The target is the nucleoid-associated protein EYO12_01235 from Candidatus Saccharibacteria, or perhaps one domain of it. Proteins of this class associate with bacterial DNA.

Target sequence: MSKFDQAKMVMQMRKVQKQLAKTVVEVEAGEGAVKIQMTGEQKVKNVEIDPEKVDIENIGELEDWLKDAFRDAIKNSQAEAAEKMKPFLGGGGLGNLGL

The site is a patch of mixed character. Strands supply Val24 to Glu28, Lys35 to Thr39 and Lys45 to Glu48; helices add Gln19, Lys22, Asn76 and Glu80; loops add Thr23, Lys43 and Val44. Lysines and glutamates sit among valines and an isoleucine, so a binder meets both charge and grease.

The binder is an antibody Fv, a VH paired with a VL, each numbered straight along its own chain.

Starting binder, VH then VL: VH: EVQLQESGPGLVKPSETLSLTCTVSGFSVKHAAVSWVRQPPGKGLEWLGVMWYDGDTDYNSVFKSRLTISKDNSKNQVSLKLSSVTAADTAVYYCARERFKYSTFDYWGQGTLVTVSS VL: DIVLTQSPDSLAVSLGERATINCRASESLISSGYSFLHWFQQKPGQPPKLLIYRASNRLSGIPDRFSGSGSRTDFTLTISSLQAEDVAVYYCHQYKIVEQTFGGGTKVEIK

At the start, VH Asp56 and Asp58 form salt bridges with the target's lysines, VH Phe100 lies across the strands, and the third VL loop pairs with Lys22 and Val24 through its backbone. Structures and outcomes here are all computed, not measured: each verdict rests on how a structure prediction model judged the interface. Each design changes the running best and replaces it only if predicted to bind better.

## Design 1: VH Arg99 and VL Ser31

Problem: Would you expect R99Y in VH with S31Y in VL to loosen this binder's hold on the target? VH Arg99, in the third loop, makes only slight contact with the target's Glu48. VL Ser31, in the first loop, hydrogen-bonds to the backbone of Val24 and to Glu80.

Solution: Yes, the predicted hold loosens, and the running best stays the starting binder. The model settles on no reliable placement for either tyrosine, so new contacts can't be read. Tyrosine is much bulkier than serine, which may disturb the small polar contact at VL 31, but the pair doesn't show which substitution matters.

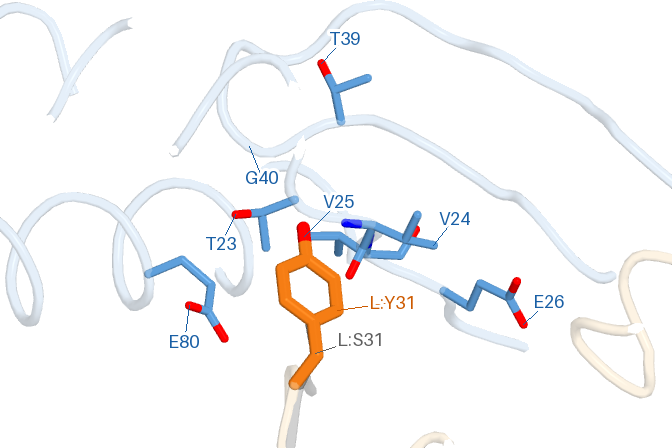
VL S31Y laid onto the earlier design's pose, with the old side chain gray, the new one orange and target residues, including Val24 and Glu80, blue. Throughout, dashed lines are the polar contacts of just the one model drawn; a bond that most other predictions lack is treated as absent in the text.

## Design 2: VH Phe100 and VL Ile97

Problem: How would F100I in VH, made together with I97L in VL, change the interaction with the target? VH Phe100 packs against Lys35, Gln37, Asn46 and Glu48, and its backbone bonds to Lys35. VL Ile97 rests on Lys22.

Solution: It would strengthen it, by a large predicted margin, and both substitutions are carried forward. Ile100 keeps Phe100's packing partners and adds Glu26, Ile36 and Val47, while its backbone now bonds to Glu48. Leu97 makes only light contact with Lys22, Thr23 and Val24. A compact aliphatic side chain probably suits the nonpolar Ile36 and Val47, though the gain belongs to the pair.

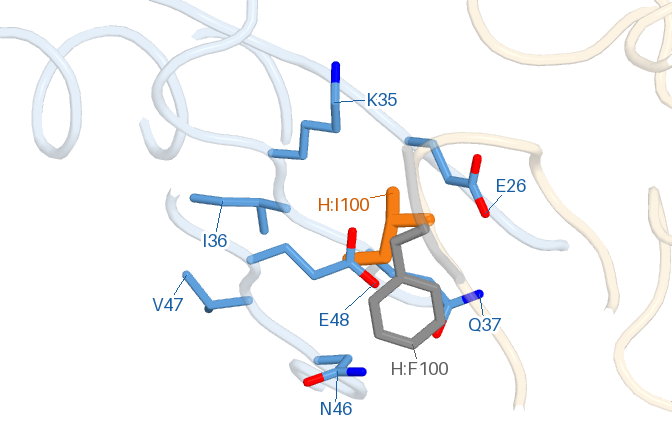
VH F100I beside the target's Lys35, Ile36, Val47 and Glu48.

## Design 3: VH Trp52 and VH Ile100

Problem: In a hypothetical where the running best acquires W52E and I100E, both in VH, which direction would binding move? Trp52, in the second loop, packs on Lys45. Ile100 now spans seven target residues from Glu26 to Glu48.

Solution: Downward, most likely, and by a large predicted margin; the running best stands. Neither glutamate has a dependable modelled position. A charged side chain is a poor substitute for isoleucine against Ile36 and Val47, which may be part of the trouble, but the two substitutions can't be separated.

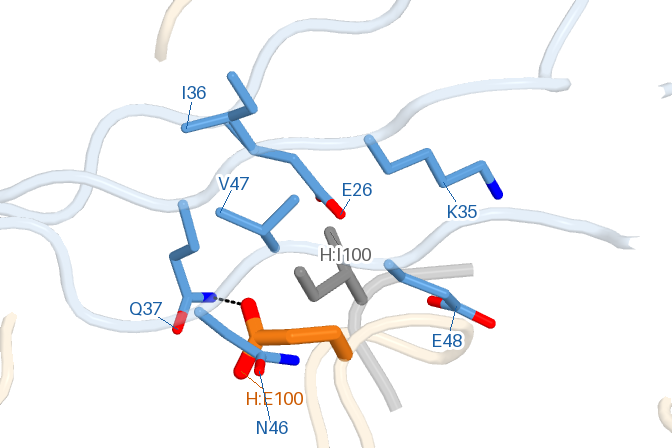
VH I100E beside the target's Glu26, Ile36, Val47 and Glu48.

## Design 4: VH Ile100 and VH Lys101

Problem: Would you expect I100L with K101E, neighbours in VH, to loosen this binder's hold on the target? Ile100 has the broad packing just described. Lys101 packs on Lys35 and bonds to Glu48 through its backbone.

Solution: No, the predicted hold is about unchanged, and the running best is kept. Leu100 retains all the packing except that on Glu26, and Glu101 keeps both of Lys101's contacts. Leucine and isoleucine are nonpolar and equal in size, which likely explains why the swap is tolerated. Some contacts elsewhere disappear, including the salt bridge from VL Arg54 to Glu26, without a clear predicted cost.

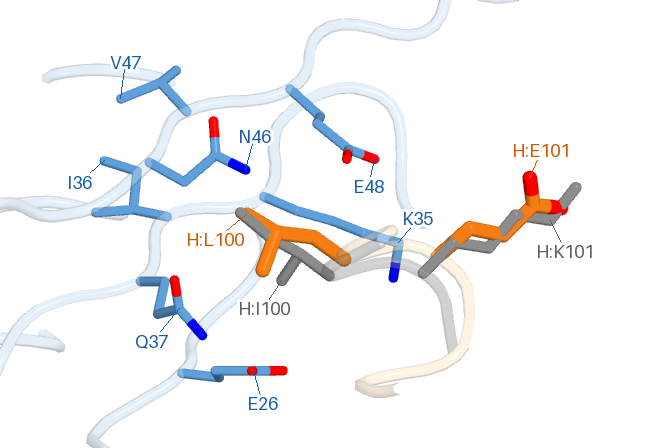
VH I100L and K101E beside the target's Lys35, Ile36, Val47 and Glu48.

## Design 5: VL Ser31 and VL Val98

Problem: How would S31D and V98N, both in VL, change the interaction with the target? Ser31 still bonds to Val24's backbone and to Glu80. Val98, in the third loop, packs on Lys22 and pairs with it backbone to backbone.

Solution: It would weaken it, with a large predicted drop, so neither substitution is kept. The model gives no trustworthy position for Asp31 or Asn98. Asp31 would bring a negative charge towards the negative Glu80, a plausible source of strain, though Asn98 may contribute as much.

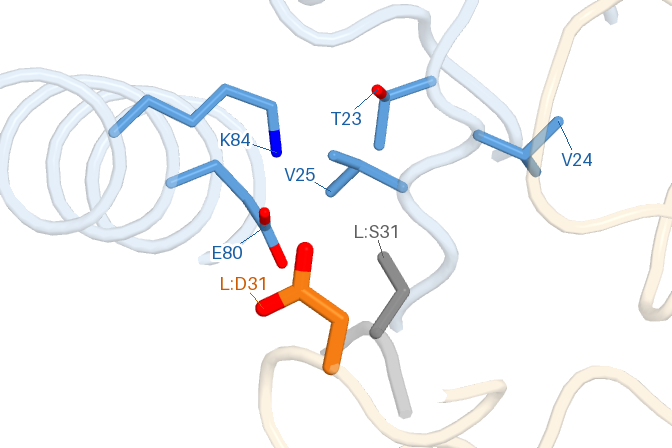
VL S31D laid onto the earlier design's pose, near the target's Val24, Glu80 and Lys84.

## Design 6: VH Trp52 and VH Ser103

Problem: In a hypothetical where the running best acquires W52E and S103R in VH, which direction would binding move? Trp52 packs on Lys45, and Ser103, in the third loop, hydrogen-bonds to Glu26.

Solution: Downward, most likely, and far down by the model's estimate; the running best is unchanged. Both new side chains lack a settled pose. Opposite charges alone would favor Glu52 near Lys45 and Arg103 near Glu26, so charge doesn't explain the result. Losing tryptophan's broad aromatic surface may matter more.

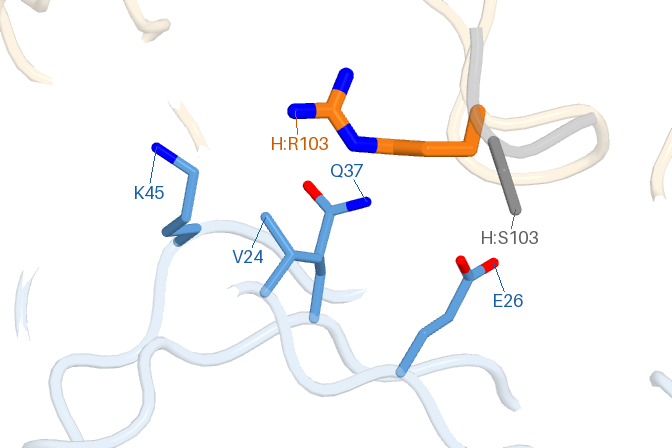
VH S103R near the target's Val24, Glu26, Gln37 and Lys45.

## Design 7: VL Tyr34 and VL Lys96

Problem: Would you expect Y34R with K96V, both in VL, to loosen this binder's hold on the target? Tyr34, in the first loop, only grazes Glu26 and Glu28. Lys96, in the third, pairs with Val24 backbone to backbone.

Solution: No, the model expects it to tighten, a plain gain, and both substitutions join the running best. Arg34 forms salt bridges with Glu26 and Glu28 and packs on Glu26, while Val96 keeps the backbone pairing. A positive side chain facing two glutamates is the likeliest reason, although K96V arrives with it. VH Asp58 also gains a salt bridge with Lys22, while VL Arg54 gives up its own with Glu26.

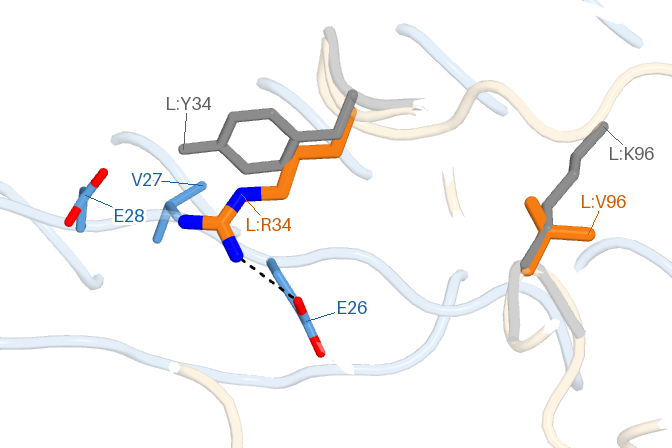
VL Y34R and K96V, with the target's Glu26, Val27 and Glu28.

## Design 8: VL Arg34 and VL Tyr95

Problem: How would R34I and Y95D in VL change the interaction with the target? Arg34 holds its salt bridges to Glu26 and Glu28, and Tyr95, in the third loop, packs on Val24.

Solution: It would weaken it, plainly, in the model's view, and the running best remains. Ile34 still packs on Glu26 but cannot form a salt bridge, while Asp95 scarcely meets Val24. Arg54 recovers its salt bridge with Glu26, yet that doesn't offset the change. Loss of Arg34's positive charge is a likely contributor, with Y95D a possible second.

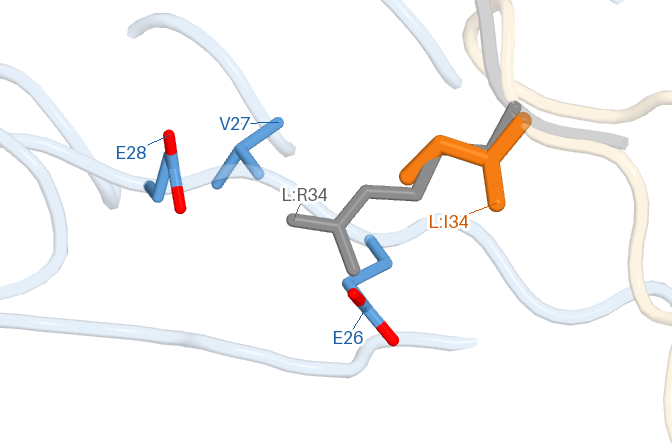
VL R34I beside the target's Glu26, Val27 and Glu28.

## Design 9: VL Ile30 and VL Arg34

Problem: In a hypothetical where the running best acquires I30D and R34Y in VL, which direction would binding move? Ile30 lies at the margin, close to Glu80 but hardly in contact. Arg34 bridges Glu26 and Glu28.

Solution: Downward, most likely; the predicted loss is plain, and nothing is carried forward. Tyr34 returns to the light contact seen at the start, without the salt bridges, and Asp30 still makes little contact with Glu80. Tyrosine's lack of a positive charge again offers a reasonable explanation, though Asp30 also sets a negative charge near Glu80.

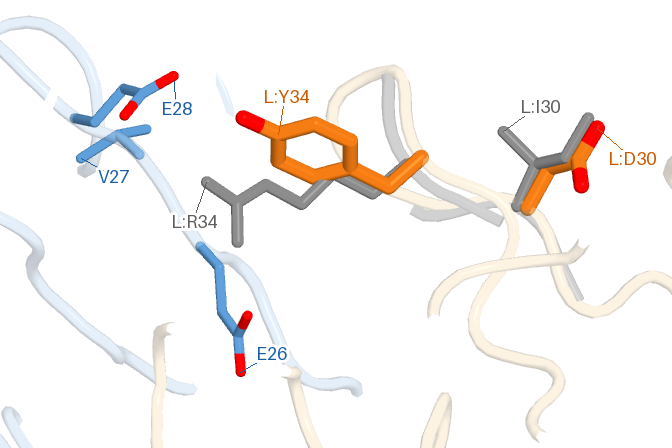
VL R34Y and I30D, with the target's Glu26, Val27 and Glu28.

## Design 10: VH Asp56 and VH Ile100

Problem: Would you expect D56S with I100K, both in VH, to loosen this binder's hold on the target? Asp56, in the second loop, forms salt bridges with Lys43 and Lys45. Ile100 packs across the strands.

Solution: Yes, it loosens greatly in the prediction, and the running best holds its place. Neither Ser56 nor Lys100 is placed with confidence. Serine has no charge to offer the two lysines, a likely cost, but I100K is confounded with it.

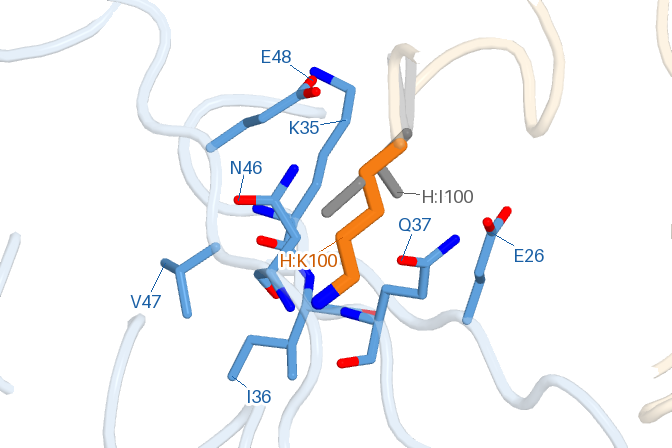
VH I100K laid onto the earlier design's pose, near the target's Lys35, Ile36, Val47 and Glu48.

## Design 11: VH Ile100 and VL Arg34

Problem: How would I100H in VH plus R34Y in VL change the interaction with the target? Ile100 provides the broad packing on the strands, and Arg34 the salt bridges to Glu26 and Glu28.

Solution: It would weaken it, and the computed fall is large, so the running best stands. No firm contacts can be assigned to His100 or Tyr34. Histidine is more polar than isoleucine and probably less at home beside Ile36 and Val47; the loss of Arg34 may add to the damage.

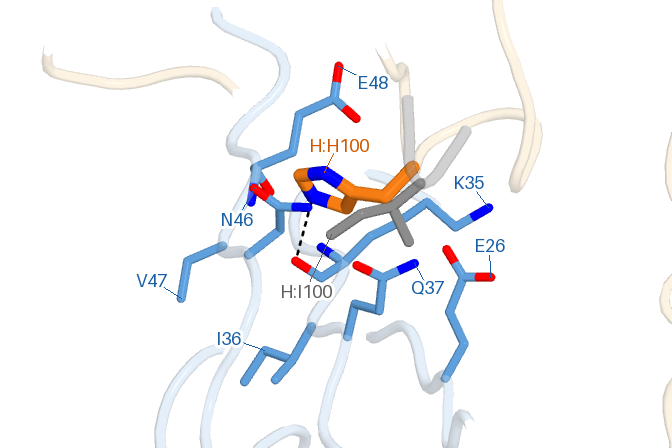
VH I100H beside the target's Lys35, Ile36, Val47 and Glu48.

## Design 12: VH Ser103 and VL Leu97

Problem: In a hypothetical where the running best acquires S103D in VH and L97F in VL, which direction would binding move? Ser103 hydrogen-bonds to Glu26, and Leu97 packs on Thr23.

Solution: Downward, most likely, with a large predicted loss; neither substitution is retained. Both new side chains are left without a clear pose. Asp103 would place one negative charge near another at Glu26, a probable penalty, but the bulkier Phe97 can't be excluded as a cause.

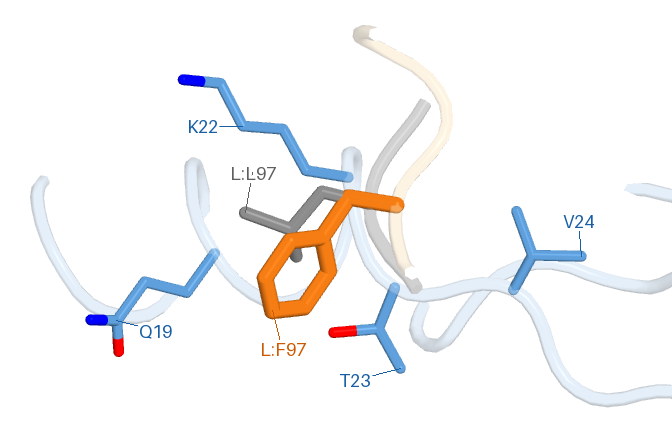
VL L97F near the target's Gln19, Lys22, Thr23 and Val24.

## Design 13: VH Tyr53 and VL Ser31

Problem: Would you expect Y53K in VH with S31N in VL to loosen this binder's hold on the target? Tyr53, in the second loop, packs on Lys45. Ser31 now bonds only to the backbone of Val24.

Solution: Yes, the model has it loosening, plainly, and the running best is kept. Yet the new residues look busy: Lys53 packs on Asn46 and hydrogen-bonds to it and to Val47's backbone, while Asn31 keeps the Val24 bond and adds one to Glu80. Elsewhere, VH Asp58 loses its salt bridge with Lys22 and VH Arg99 its packing on Glu48. These contacts don't settle why the design falls.

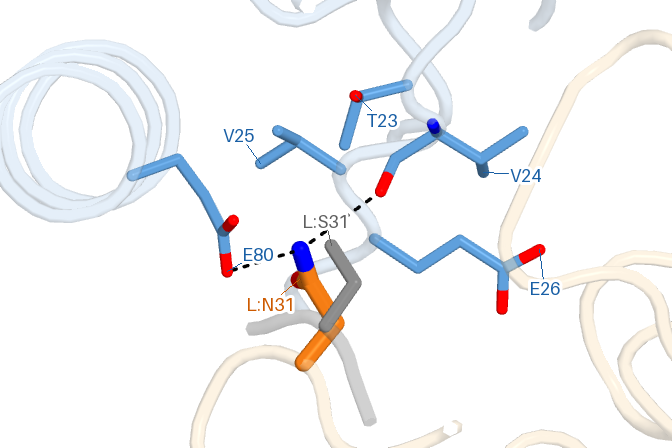
VL S31N near the target's Val24, Glu26 and Glu80.

## Design 14: VH Glu98 and VH Lys101

Problem: How would E98K and K101Y in VH change the interaction with the target? Glu98, early in the third loop, only brushes Glu48. Lys101 packs on Lys35 and bonds to Glu48 through its backbone.

Solution: It would weaken it, by a wide predicted margin, and the running best survives. Locally that is surprising: Lys98 gains a salt bridge with Glu26 and packs on Gln37, and Tyr101 keeps both earlier contacts. Further away, Asp58 loses its link to Lys22 and VL Glu27 its bond to Gln19. The contacts don't account for so large a drop.

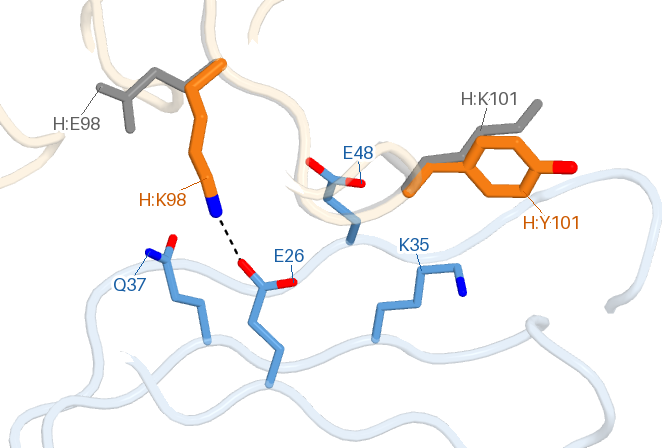
VH E98K and K101Y beside the target's Glu26, Lys35, Gln37 and Glu48.

## Design 15: VH Arg99 and VL Glu27

Problem: In a hypothetical where the running best acquires R99I in VH and E27M in VL, which direction would binding move? Arg99 now packs on Glu48 and forms a salt bridge with it. Glu27, in the first VL loop, hydrogen-bonds to Gln19.

Solution: Probably nowhere; the prediction stays about flat, and the running best is not replaced. Ile99 and Met27 make only faint contact with the same target residues. The two polar contacts they give up may therefore contribute little, unless opposing effects cancel.

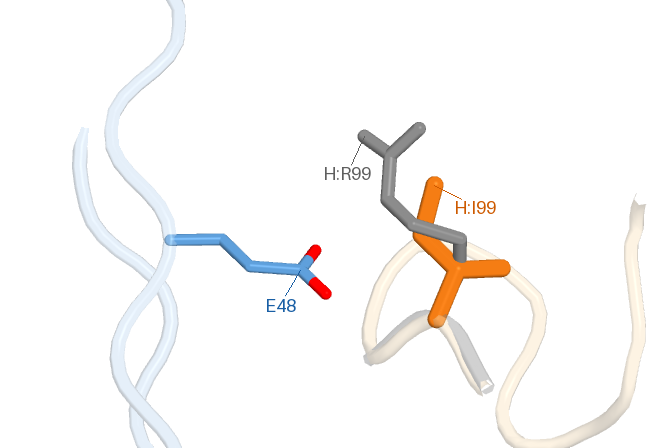
VH R99I beside the target's Glu48.

## Design 16: VH Ser103 and VL Ser32

Problem: Would you expect S103N in VH with S32R in VL to loosen this binder's hold on the target? Ser103 hydrogen-bonds to Glu26. Ser32, in the first VL loop, packs on Val25 and Asn76, and bonds to Glu26's backbone with its side chain and to Glu80 with its own backbone.

Solution: Yes, by a large margin in the model's estimate, and the running best stays put. Asn103 keeps the Glu26 bond and packs there too. Arg32 keeps its contacts with Glu26 and Asn76 but loses those with Val25 and Glu80, and neighbouring Ser31 loses its bond to Val24. Arginine's much greater size may disturb this loop, though S103N shares the result.

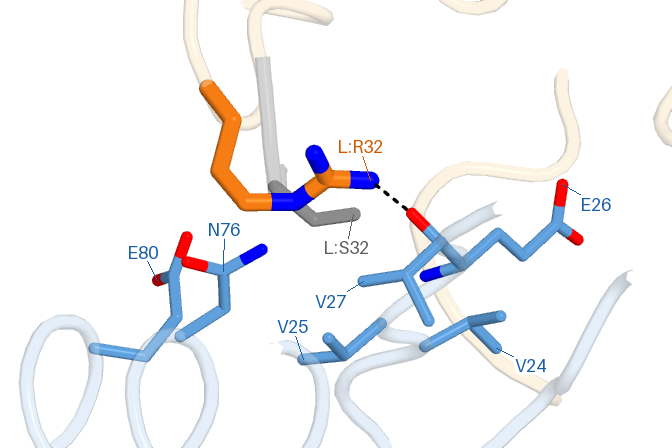
VL S32R near the target's Val25, Glu26, Asn76 and Glu80.

## Design 17: VH Lys101 and VH Ser103

Problem: How would K101G and S103G in VH change the interaction with the target? Lys101 packs on Lys35 and bonds to Glu48 through its backbone; Ser103 hydrogen-bonds to Glu26.

Solution: It would weaken it, plainly though not drastically, by prediction, and the running best is retained. Gly101 shifts its backbone bond to Glu26, and Gly103 has no lasting contact with the target. VH Tyr102 picks up packing and a hydrogen bond at Lys35, but VL Arg34 and Ser32 lose contacts. Glycine has no side chain to replace those removed, a likely part of the cost.

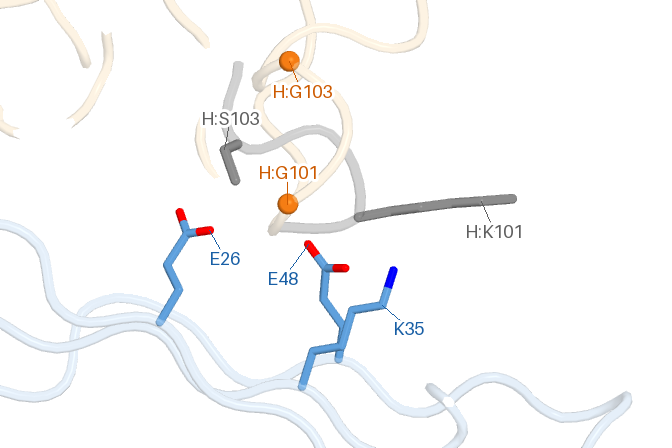
VH K101G and S103G beside the target's Glu26, Lys35 and Glu48.

## What this target wants from a binder

The overall best is the binder from Design 7, carrying F100I in VH and I97L, Y34R and K96V in VL. It is predicted to bind far better than the start.

Final binder, VH then VL: VH: EVQLQESGPGLVKPSETLSLTCTVSGFSVKHAAVSWVRQPPGKGLEWLGVMWYDGDTDYNSVFKSRLTISKDNSKNQVSLKLSSVTAADTAVYYCARERIKYSTFDYWGQGTLVTVSS VL: DIVLTQSPDSLAVSLGERATINCRASESLISSGRSFLHWFQQKPGQPPKLLIYRASNRLSGIPDRFSGSGSRTDFTLTISSLQAEDVAVYYCHQYVLVEQTFGGGTKVEIK

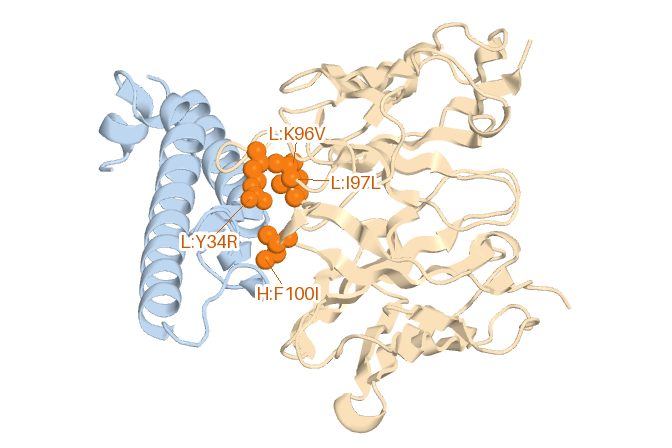
The whole final complex, target pale blue and binder pale orange, with the side chains that differ from the start as orange spheres.

The predictions favor a medium-sized aliphatic residue at VH 100, set against Ile36, Val47 and their neighbours. Isoleucine and leucine fare alike, while glutamate, lysine and histidine appear only in designs that fall far. At VL 34 they favor arginine, facing Glu26 and Glu28; tyrosine and isoleucine there accompany losses each time.

Around the target's Lys43 and Lys45, the model's preference is to keep Asp56 for its charge and Trp52 for its aromatic surface. Serine at VH 103 and at VL 31 and 32 also looks worth keeping, since every replacement tried there sits in a weaker design. Each of those came with a partner, so these are cautions, not proofs.

Other places look more forgiving. VH 101 accepts glutamate when leucine is at 100, although tyrosine and glycine appear in weaker designs. Arg99 and Glu27 can apparently be replaced together by isoleucine and methionine at little cost.

What to avoid, on these predictions, is charge at VH 100, a lost positive charge at VL 34, and bulk or negative charge at VL 31. New contacts alone are not a safe guide either: some designs gain hydrogen bonds or a salt bridge and are still expected to bind less well.